# Antibody variants against a DUF2249 domain-containing protein

The target is a DUF2249 domain-containing protein from Pseudomonadota.

Target sequence: MSQERVLDVRGLEPPEPLERVLDAVATLQPGERVRMIHHREPCLLYPLLSKRGFNHLAEAKSEDHHEILIWRKGDAAAAPYGLQE

Starting antibody Fv, numbered sequentially along each chain: VH: EVQLVESGGDLVKPGGSLKLSCAASGFTFSDYIMSWVRQTPDKRLEWVATISSDGSSTYYPDTVKGRFTISRDNAKNTLYLQMSSLKSEDTAMYYCTRKLYDDDFIIDINDYWGQGTSVTVSS VL: NIMMTQSPSSLAVSAGEKVTMNCKSSQSILDKVTGTNYLAWYQQKPGQSPKLLIYWEFIRASGVPDRFTGSGSGTDFTLTISSVQTEDLAVYYCHQFLRGSPQTFGGGTKLEIK

The predicted pose of the binder on its target:
Amino acid sequence: MSQERVLDVRGLEPPEPLERVLDAVATLQPGERVRMIHHREPCLLYPLLSKRGFNHLAEAKSEDHHEILIWRKGDAAAAPYGLQE
Amino acid sequence: EVQLVESGGDLVKPGGSLKLSCAASGFTFSDYIMSWVRQTPDKRLEWVATISSDGSSTYYPDTVKGRFTISRDNAKNTLYLQMSSLKSEDTAMYYCTRKLYDDDFIIDINDYWGQGTSVTVSS
Amino acid sequence: NIMMTQSPSSLAVSAGEKVTMNCKSSQSILDKVTGTNYLAWYQQKPGQSPKLLIYWEFIRASGVPDRFTGSGSGTDFTLTISSVQTEDLAVYYCHQFLRGSPQTFGGGTKLEIK
Repeated sequence: MSQERVLDVRGLEPPEPLERVLDAVATLQPGERVRMIHHREPCLLYPLLSKRGFNHLAEAKSEDHHEILIWRKGDAAAAPYGLQE
Repeated sequence: EVQLVESGGDLVKPGGSLKLSCAASGFTFSDYIMSWVRQTPDKRLEWVATISSDGSSTYYPDTVKGRFTISRDNAKNTLYLQMSSLKSEDTAMYYCTRKLYDDDFIIDINDYWGQGTSVTVSS
Repeated sequence: NIMMTQSPSSLAVSAGEKVTMNCKSSQSILDKVTGTNYLAWYQQKPGQSPKLLIYWEFIRASGVPDRFTGSGSGTDFTLTISSVQTEDLAVYYCHQFLRGSPQTFGGGTKLEIK
């Protein structure tokens, strides 16, 4: 039942990937999550997300294809299937 | 193992000129923004200059603008600081620094520092 | 320019004690894009060059022990060492790197071990 917004930041130059992901998560509605597509795992983003009240789950699809799910803390309807806190 | 090795520090008279070099190894030099930071005898740290990864943009505080020029040679993995019109307040240990690289962020912090080269401006 | 003021200028503690040192900025260093304070902490041991400890107020750099913690409120920032080790003898510097302003450093806090 979760709604996903897909955000592909591959090929963008910094700081545009950061700006786009922060804009996307700032407008998340209840039950919604962002799926960010990236060429690597963006580990520096995670503490920023946590401080802003977001959870993340990283999924490595291949060596150069990573997907990061981002949703508001406390939003069980937005959490990925099987990760209901 | 990131290494930054500065050289070219010397004793010079006021009004003199000096060129500092920093040899970089252990990383892809051309990917990184580089800076010079100095430490004066009273141990205070002062940012001196920053240069973009391809060398196209340079930045200076007012204290050195017009007197100092940062440059780089990416083929030689070397950063430079040309100093002119030197003053006694330019006396310091000069550090070559690497800025943190990230694909998603512009982060202007010094994640590696060389050992420094000493510049003394004295009559 | 943004002035960074550190206090105390020096302090001495016994190994195992908790240490707190402060850094204050003369104006906001909050970056609007990231929503974080653009503050870093560096450690300079005797005879060595500075080493990055913490950036963005609270993020430990790679290899930095968990006993080092950064925090802040408004323009007041704190570096805390939860249980000081003898190898923590150093001068600690804060650094602001807000985009659009010349970078500036605090004057340092010298930590001594009794």

All structures and binding effects here were computed rather than measured, and may be mistaken.

## 1. Heavy Asp104→Glu

Heavy Asp104→Glu, in CDR-H3, strengthened predicted binding. Aspartate had hydrogen-bonded to target His38 and touched Pro17. Glutamate kept both interactions and added a salt bridge to target Arg40, probably thanks to its extra methylene. Nearby contacts also shifted, with heavy Asp103 losing its hydrogen bond to target His39. This variant became the template, the design on which further substitutions were made.

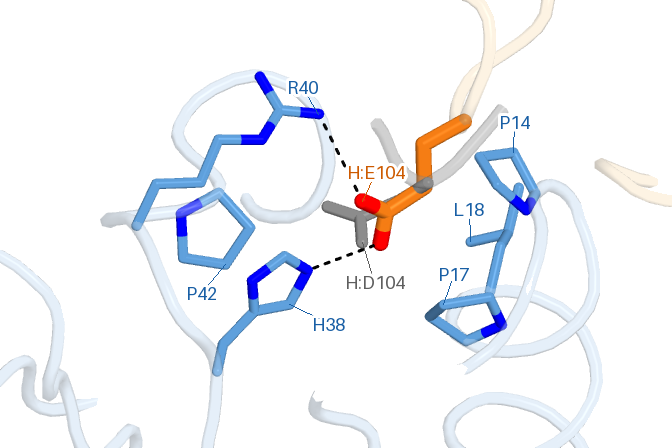
Heavy Asp104→Glu, with the old side chain in gray, the new one in orange and target residues, including Pro17, His38 and Arg40, in blue. Only one of the repeated predictions is pictured each time, with dashes for its possible hydrogen bonds; only those that persist from model to model count as bonds in the text.

## 2. Heavy Ile106→Phe

With heavy Ile106→Phe, predicted binding became much stronger. In the template, this CDR-H3 isoleucine only grazed target Pro15, whereas phenylalanine rested against it. Aromatic faces pair well with proline rings, which may explain the gain. Heavy Phe105 also picked up target Leu48, while heavy Glu104 left Pro17. The substitution was carried forward.

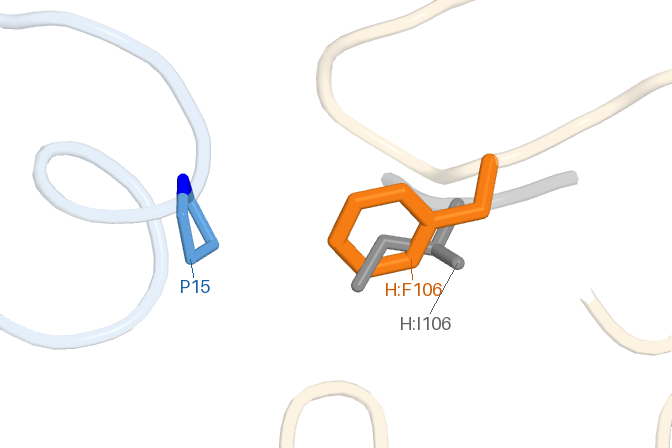
Heavy Ile106→Phe beside target Pro15.

## 3. Heavy Glu104→Asp

Heavy Glu104→Asp made predicted binding much weaker. The restored aspartate still hydrogen-bonded to target His38, but gave up the salt bridge to Arg40 and a contact with Pro14. As in the first variant, the same charge seemed to work better on a longer side chain. Glutamate stayed.

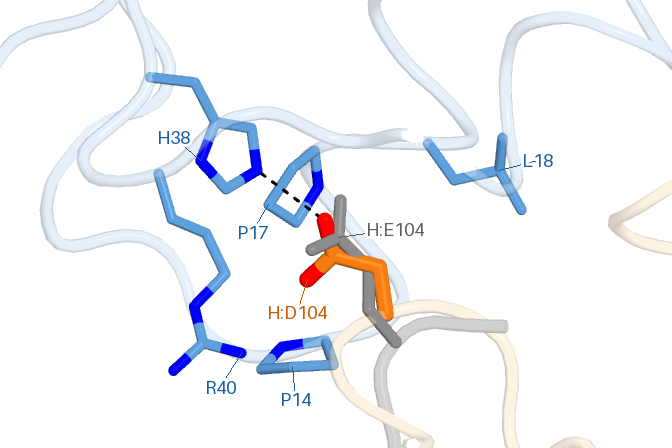
Heavy Glu104→Asp near target Pro14, His38 and Arg40.

## 4. Light Trp56→Phe

Predicted binding was far weaker after light Trp56→Phe in CDR-L2. Tryptophan had covered the target's helical residues Leu44 and Leu48, while phenylalanine lost Leu44 and only brushed Leu48. A single ring was probably too small to span this hydrophobic patch, so the template kept tryptophan.

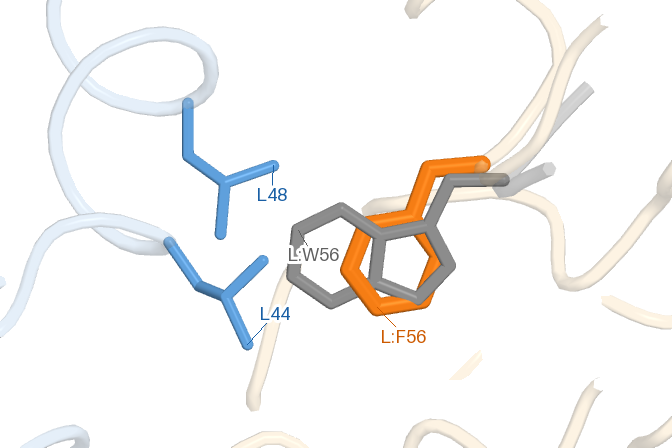
Light Trp56→Phe next to target Leu44 and Leu48.

## 5. Heavy Phe105→Trp

The CDR-H3 substitution heavy Phe105→Trp sharply weakened predicted binding. Phenylalanine had nestled among target Leu18, Pro42, Leu44, Leu45 and Leu48. Tryptophan kept all but Leu48, and some neighbouring contacts were gained, so contacts alone hardly accounted for so large a drop. The bulkier indole may have fitted the site poorly. Phenylalanine was retained.

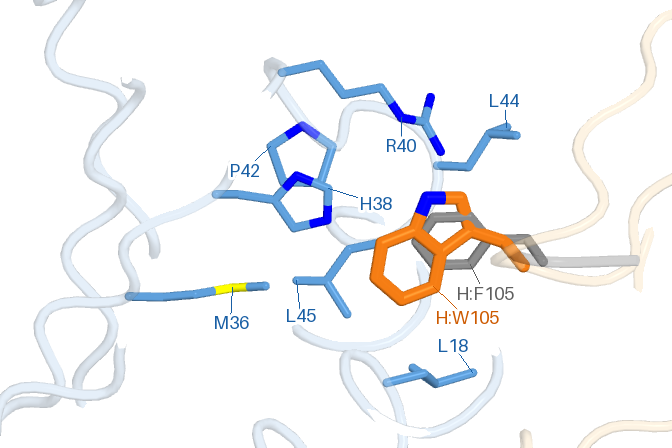
Heavy Phe105→Trp among target Leu18, Pro42, Leu44 and Leu45.

## 6. Light Val33→Asn

Light Val33→Asn gave weaker predicted binding. This CDR-L1 valine had lain against target Leu18 and Glu19, but asparagine held only Glu19. A polar amide was presumably a poorer partner for leucine than valine's methyl groups. The template was unchanged.

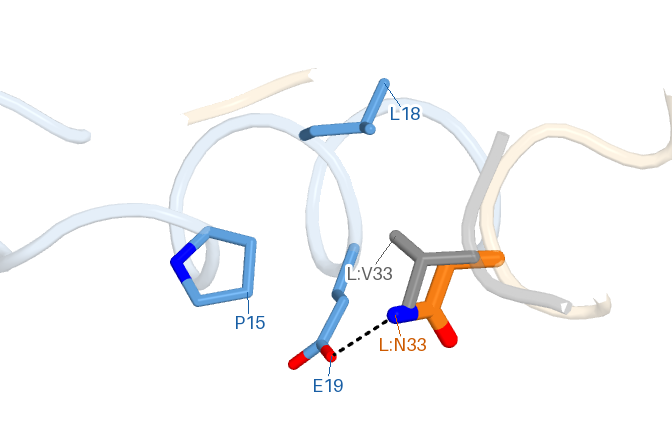
Light Val33→Asn near target Pro15, Leu18 and Glu19.

## 7. Heavy Asp103→Glu

For heavy Asp103→Glu, predicted binding was stronger. The CDR-H3 aspartate had made only glancing contact with target Pro14, and glutamate settled against it. No new salt bridge appeared, so the benefit may have come from the longer aliphatic stem. This variant became the template.

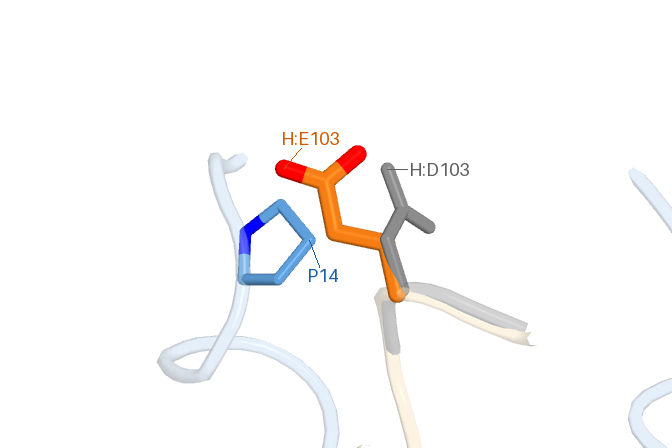
Heavy Asp103→Glu beside target Pro14.

## 8. Heavy Asp111→Glu

Heavy Asp111→Glu left predicted binding about the same. Neither residue made lasting contact with the target from this part of CDR-H3, so the extra length apparently had nothing to reach. Aspartate remained.

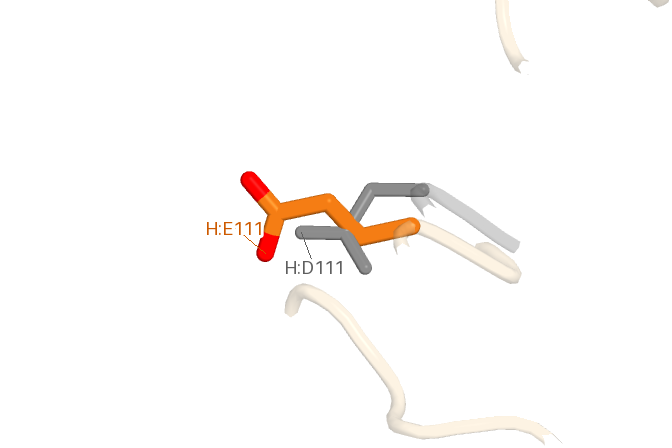
Heavy Asp111→Glu, with no target residue close enough to draw.

## 9. Heavy Ser53→Asp

Predicted binding hardly moved with heavy Ser53→Asp. This CDR-H2 position did not engage the target before or after, and the added charge found no partner there. The substitution was not kept.

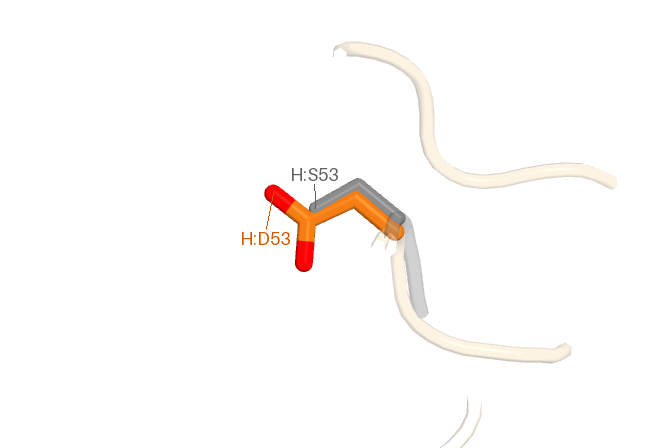
Heavy Ser53→Asp, with no target residue in the immediate vicinity.

## 10. Heavy Ile33→Tyr

Heavy Ile33→Tyr, in CDR-H1, had little effect on predicted binding. Even the larger tyrosine formed no persistent contact with the target. Elsewhere, heavy Ile107 met target Leu44 and light Thr36 met Leu48, while heavy Glu103 left Pro14, with no net benefit. Isoleucine stayed.

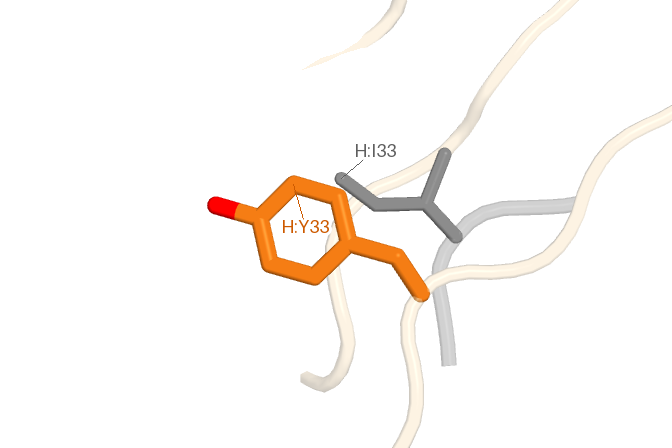
Heavy Ile33→Tyr, with no target residue near enough to show.

## 11. Heavy Ile109→Leu + light Ile59→Leu

Together, heavy Ile109→Leu + light Ile59→Leu produced stronger predicted binding. Heavy position 109, in CDR-H3, had no stable target contact with either residue. Light position 59, in CDR-L2, touched target Pro47 with both. Around them, heavy Ile107 gained target Leu44 and light Phe58 gained Pro47. The altered branching may have helped these neighbours settle, but neither substitution was tested alone, so neither could be credited. Both entered the template.

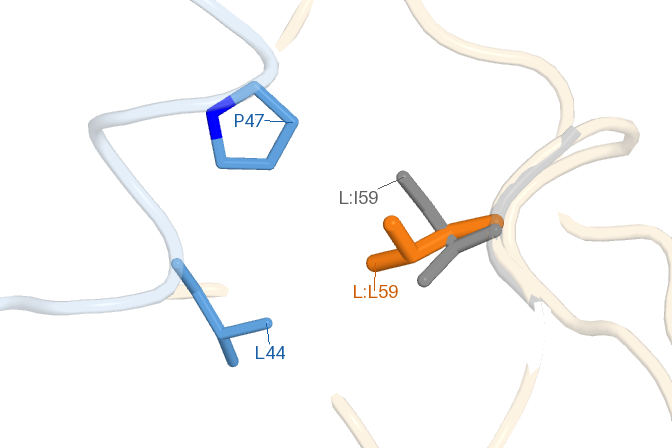
Light Ile59→Leu near target Leu44 and Pro47.

## 12. Heavy Asp102→Glu + light Phe58→Tyr

Predicted binding weakened with heavy Asp102→Glu + light Phe58→Tyr. At heavy position 102, in CDR-H3, both acids formed a salt bridge to target Arg40 and touched Leu44. In CDR-L2, tyrosine kept phenylalanine's contact with target Lys51 but lost Pro47. That loss may have mattered, although the two effects could not be separated. Neither substitution was adopted.

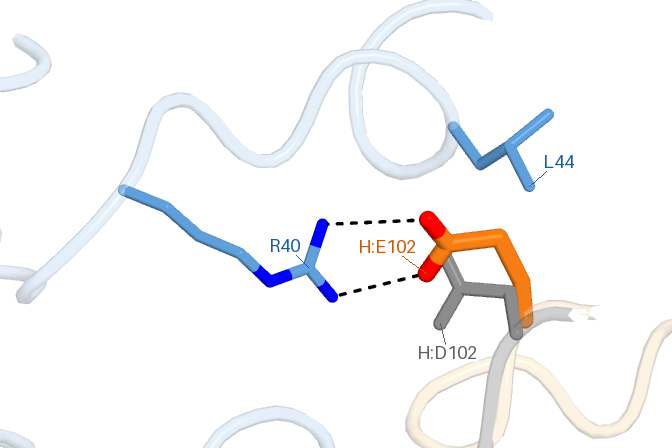
Heavy Asp102→Glu beside target Arg40 and Leu44.

## 13. Heavy Phe105→Asn

Heavy Phe105→Asn led to much weaker predicted binding. Asparagine could not be placed with confidence, leaving its contacts uncertain. A small polar side chain would probably leave the leucine-rich site unfilled. Together with the tryptophan variant, this suggested that both size and hydrophobicity mattered. The template kept phenylalanine.

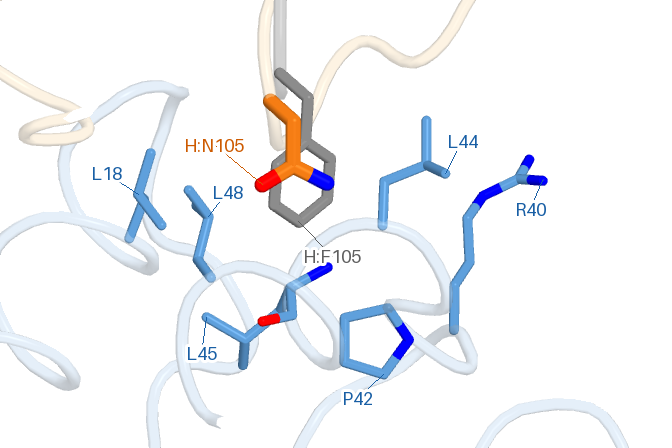
Heavy Phe105→Asn amid target Leu18, Pro42, Leu44, Leu45 and Leu48.

## 14. Light Leu98→Arg

After light Leu98→Arg in CDR-L3, predicted binding was far weaker. Neither residue consistently touched the target, and the only contact lost was between heavy Ile107 and target Leu44, which did little to explain the size of the effect. Arginine may have disturbed the support for CDR-H3. Leucine was retained.

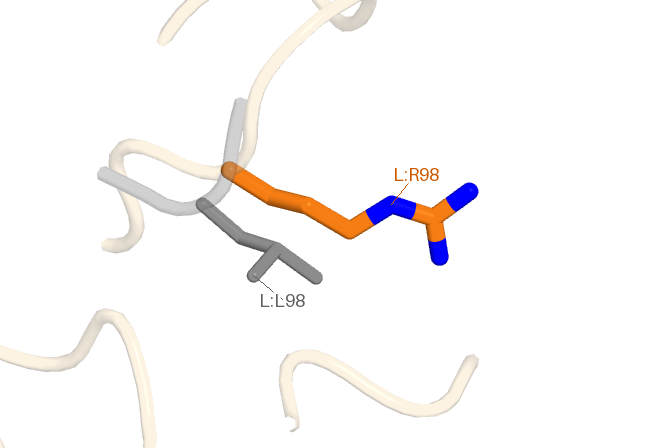
Light Leu98→Arg, with no target residue within drawing range.

## 15. Light Lys32→Ser + light Thr36→Val

The CDR-L1 pair light Lys32→Ser + light Thr36→Val left predicted binding essentially unchanged. Position 32 did not engage the target in either form. Threonine at 36 had skimmed target Leu48, while valine sat against Leu48 and Lys51. Despite the added contact, the pair was not carried forward.

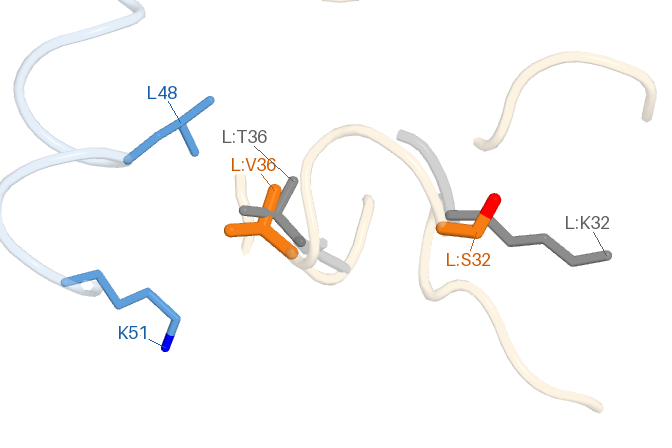
Light Lys32→Ser + light Thr36→Val, shown with target Leu48 and Lys51.

## 16. Light Thr36→Val

Light Thr36→Val alone also made no appreciable difference to predicted binding. Valine again reached target Leu48 and Lys51, while light Val33 lost touch with Pro15. The similar results with and without Lys32→Ser suggested that both substitutions were roughly neutral. The template stood.

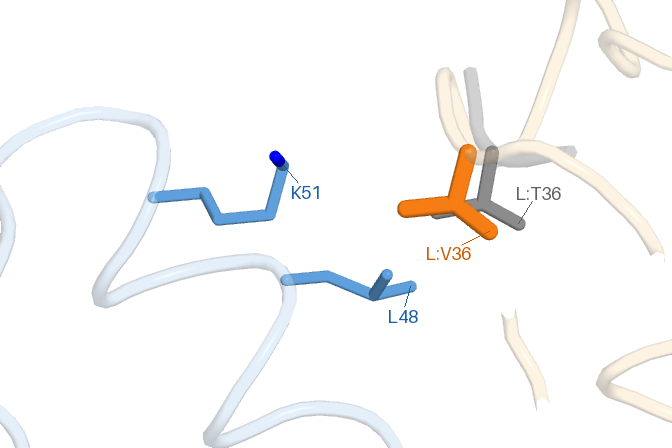
Light Thr36→Val next to target Leu48 and Lys51.

## The best design and what the target wants

The best design was variant 11, carrying heavy Asp103→Glu + heavy Asp104→Glu + heavy Ile106→Phe + heavy Ile109→Leu + light Ile59→Leu. Its predicted binding was much stronger than the starting antibody's, and its interface was modelled with confidence.

Final sequences: VH: EVQLVESGGDLVKPGGSLKLSCAASGFTFSDYIMSWVRQTPDKRLEWVATISSDGSSTYYPDTVKGRFTISRDNAKNTLYLQMSSLKSEDTAMYYCTRKLYDEEFFIDLNDYWGQGTSVTVSS VL: NIMMTQSPSSLAVSAGEKVTMNCKSSQSILDKVTGTNYLAWYQQKPGQSPKLLIYWEFLRASGVPDRFTGSGSGTDFTLTISSVQTEDLAVYYCHQFLRGSPQTFGGGTKLEIK

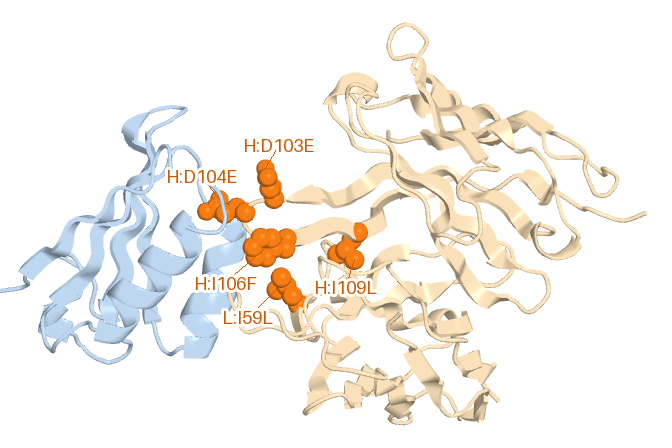
The whole final complex, with the target in pale blue, the binder in pale orange and side chains that differ from the start as orange spheres.

The predictions favored hydrophobic side chains of the right size on the target's leucine-rich surface: heavy Phe105 among Leu18, Pro42, Leu44, Leu45 and Leu48, light Trp56 across Leu44 and Leu48, and light Val33 against Leu18. On the target's prolines, they favored aromatic heavy Phe106 at Pro15 and the longer acid, heavy Glu103, at Pro14. Light Phe58 and Leu59 covered Pro47.

The polar anchors were acidic. Heavy position 104 did best with glutamate, long enough to engage both target His38 and Arg40, and heavy Asp102 also paired with Arg40. Light Thr34 added a backbone hydrogen bond to target Arg52.

The predictions argued against a bulkier ring or a small polar residue at heavy 105, a smaller ring at light 56, a shorter acid at heavy 104, asparagine at light 33, and the combination of heavy Glu102 with light Tyr58. Substitutions away from the contact surface mostly offered little, but arginine at light 98 was one to avoid.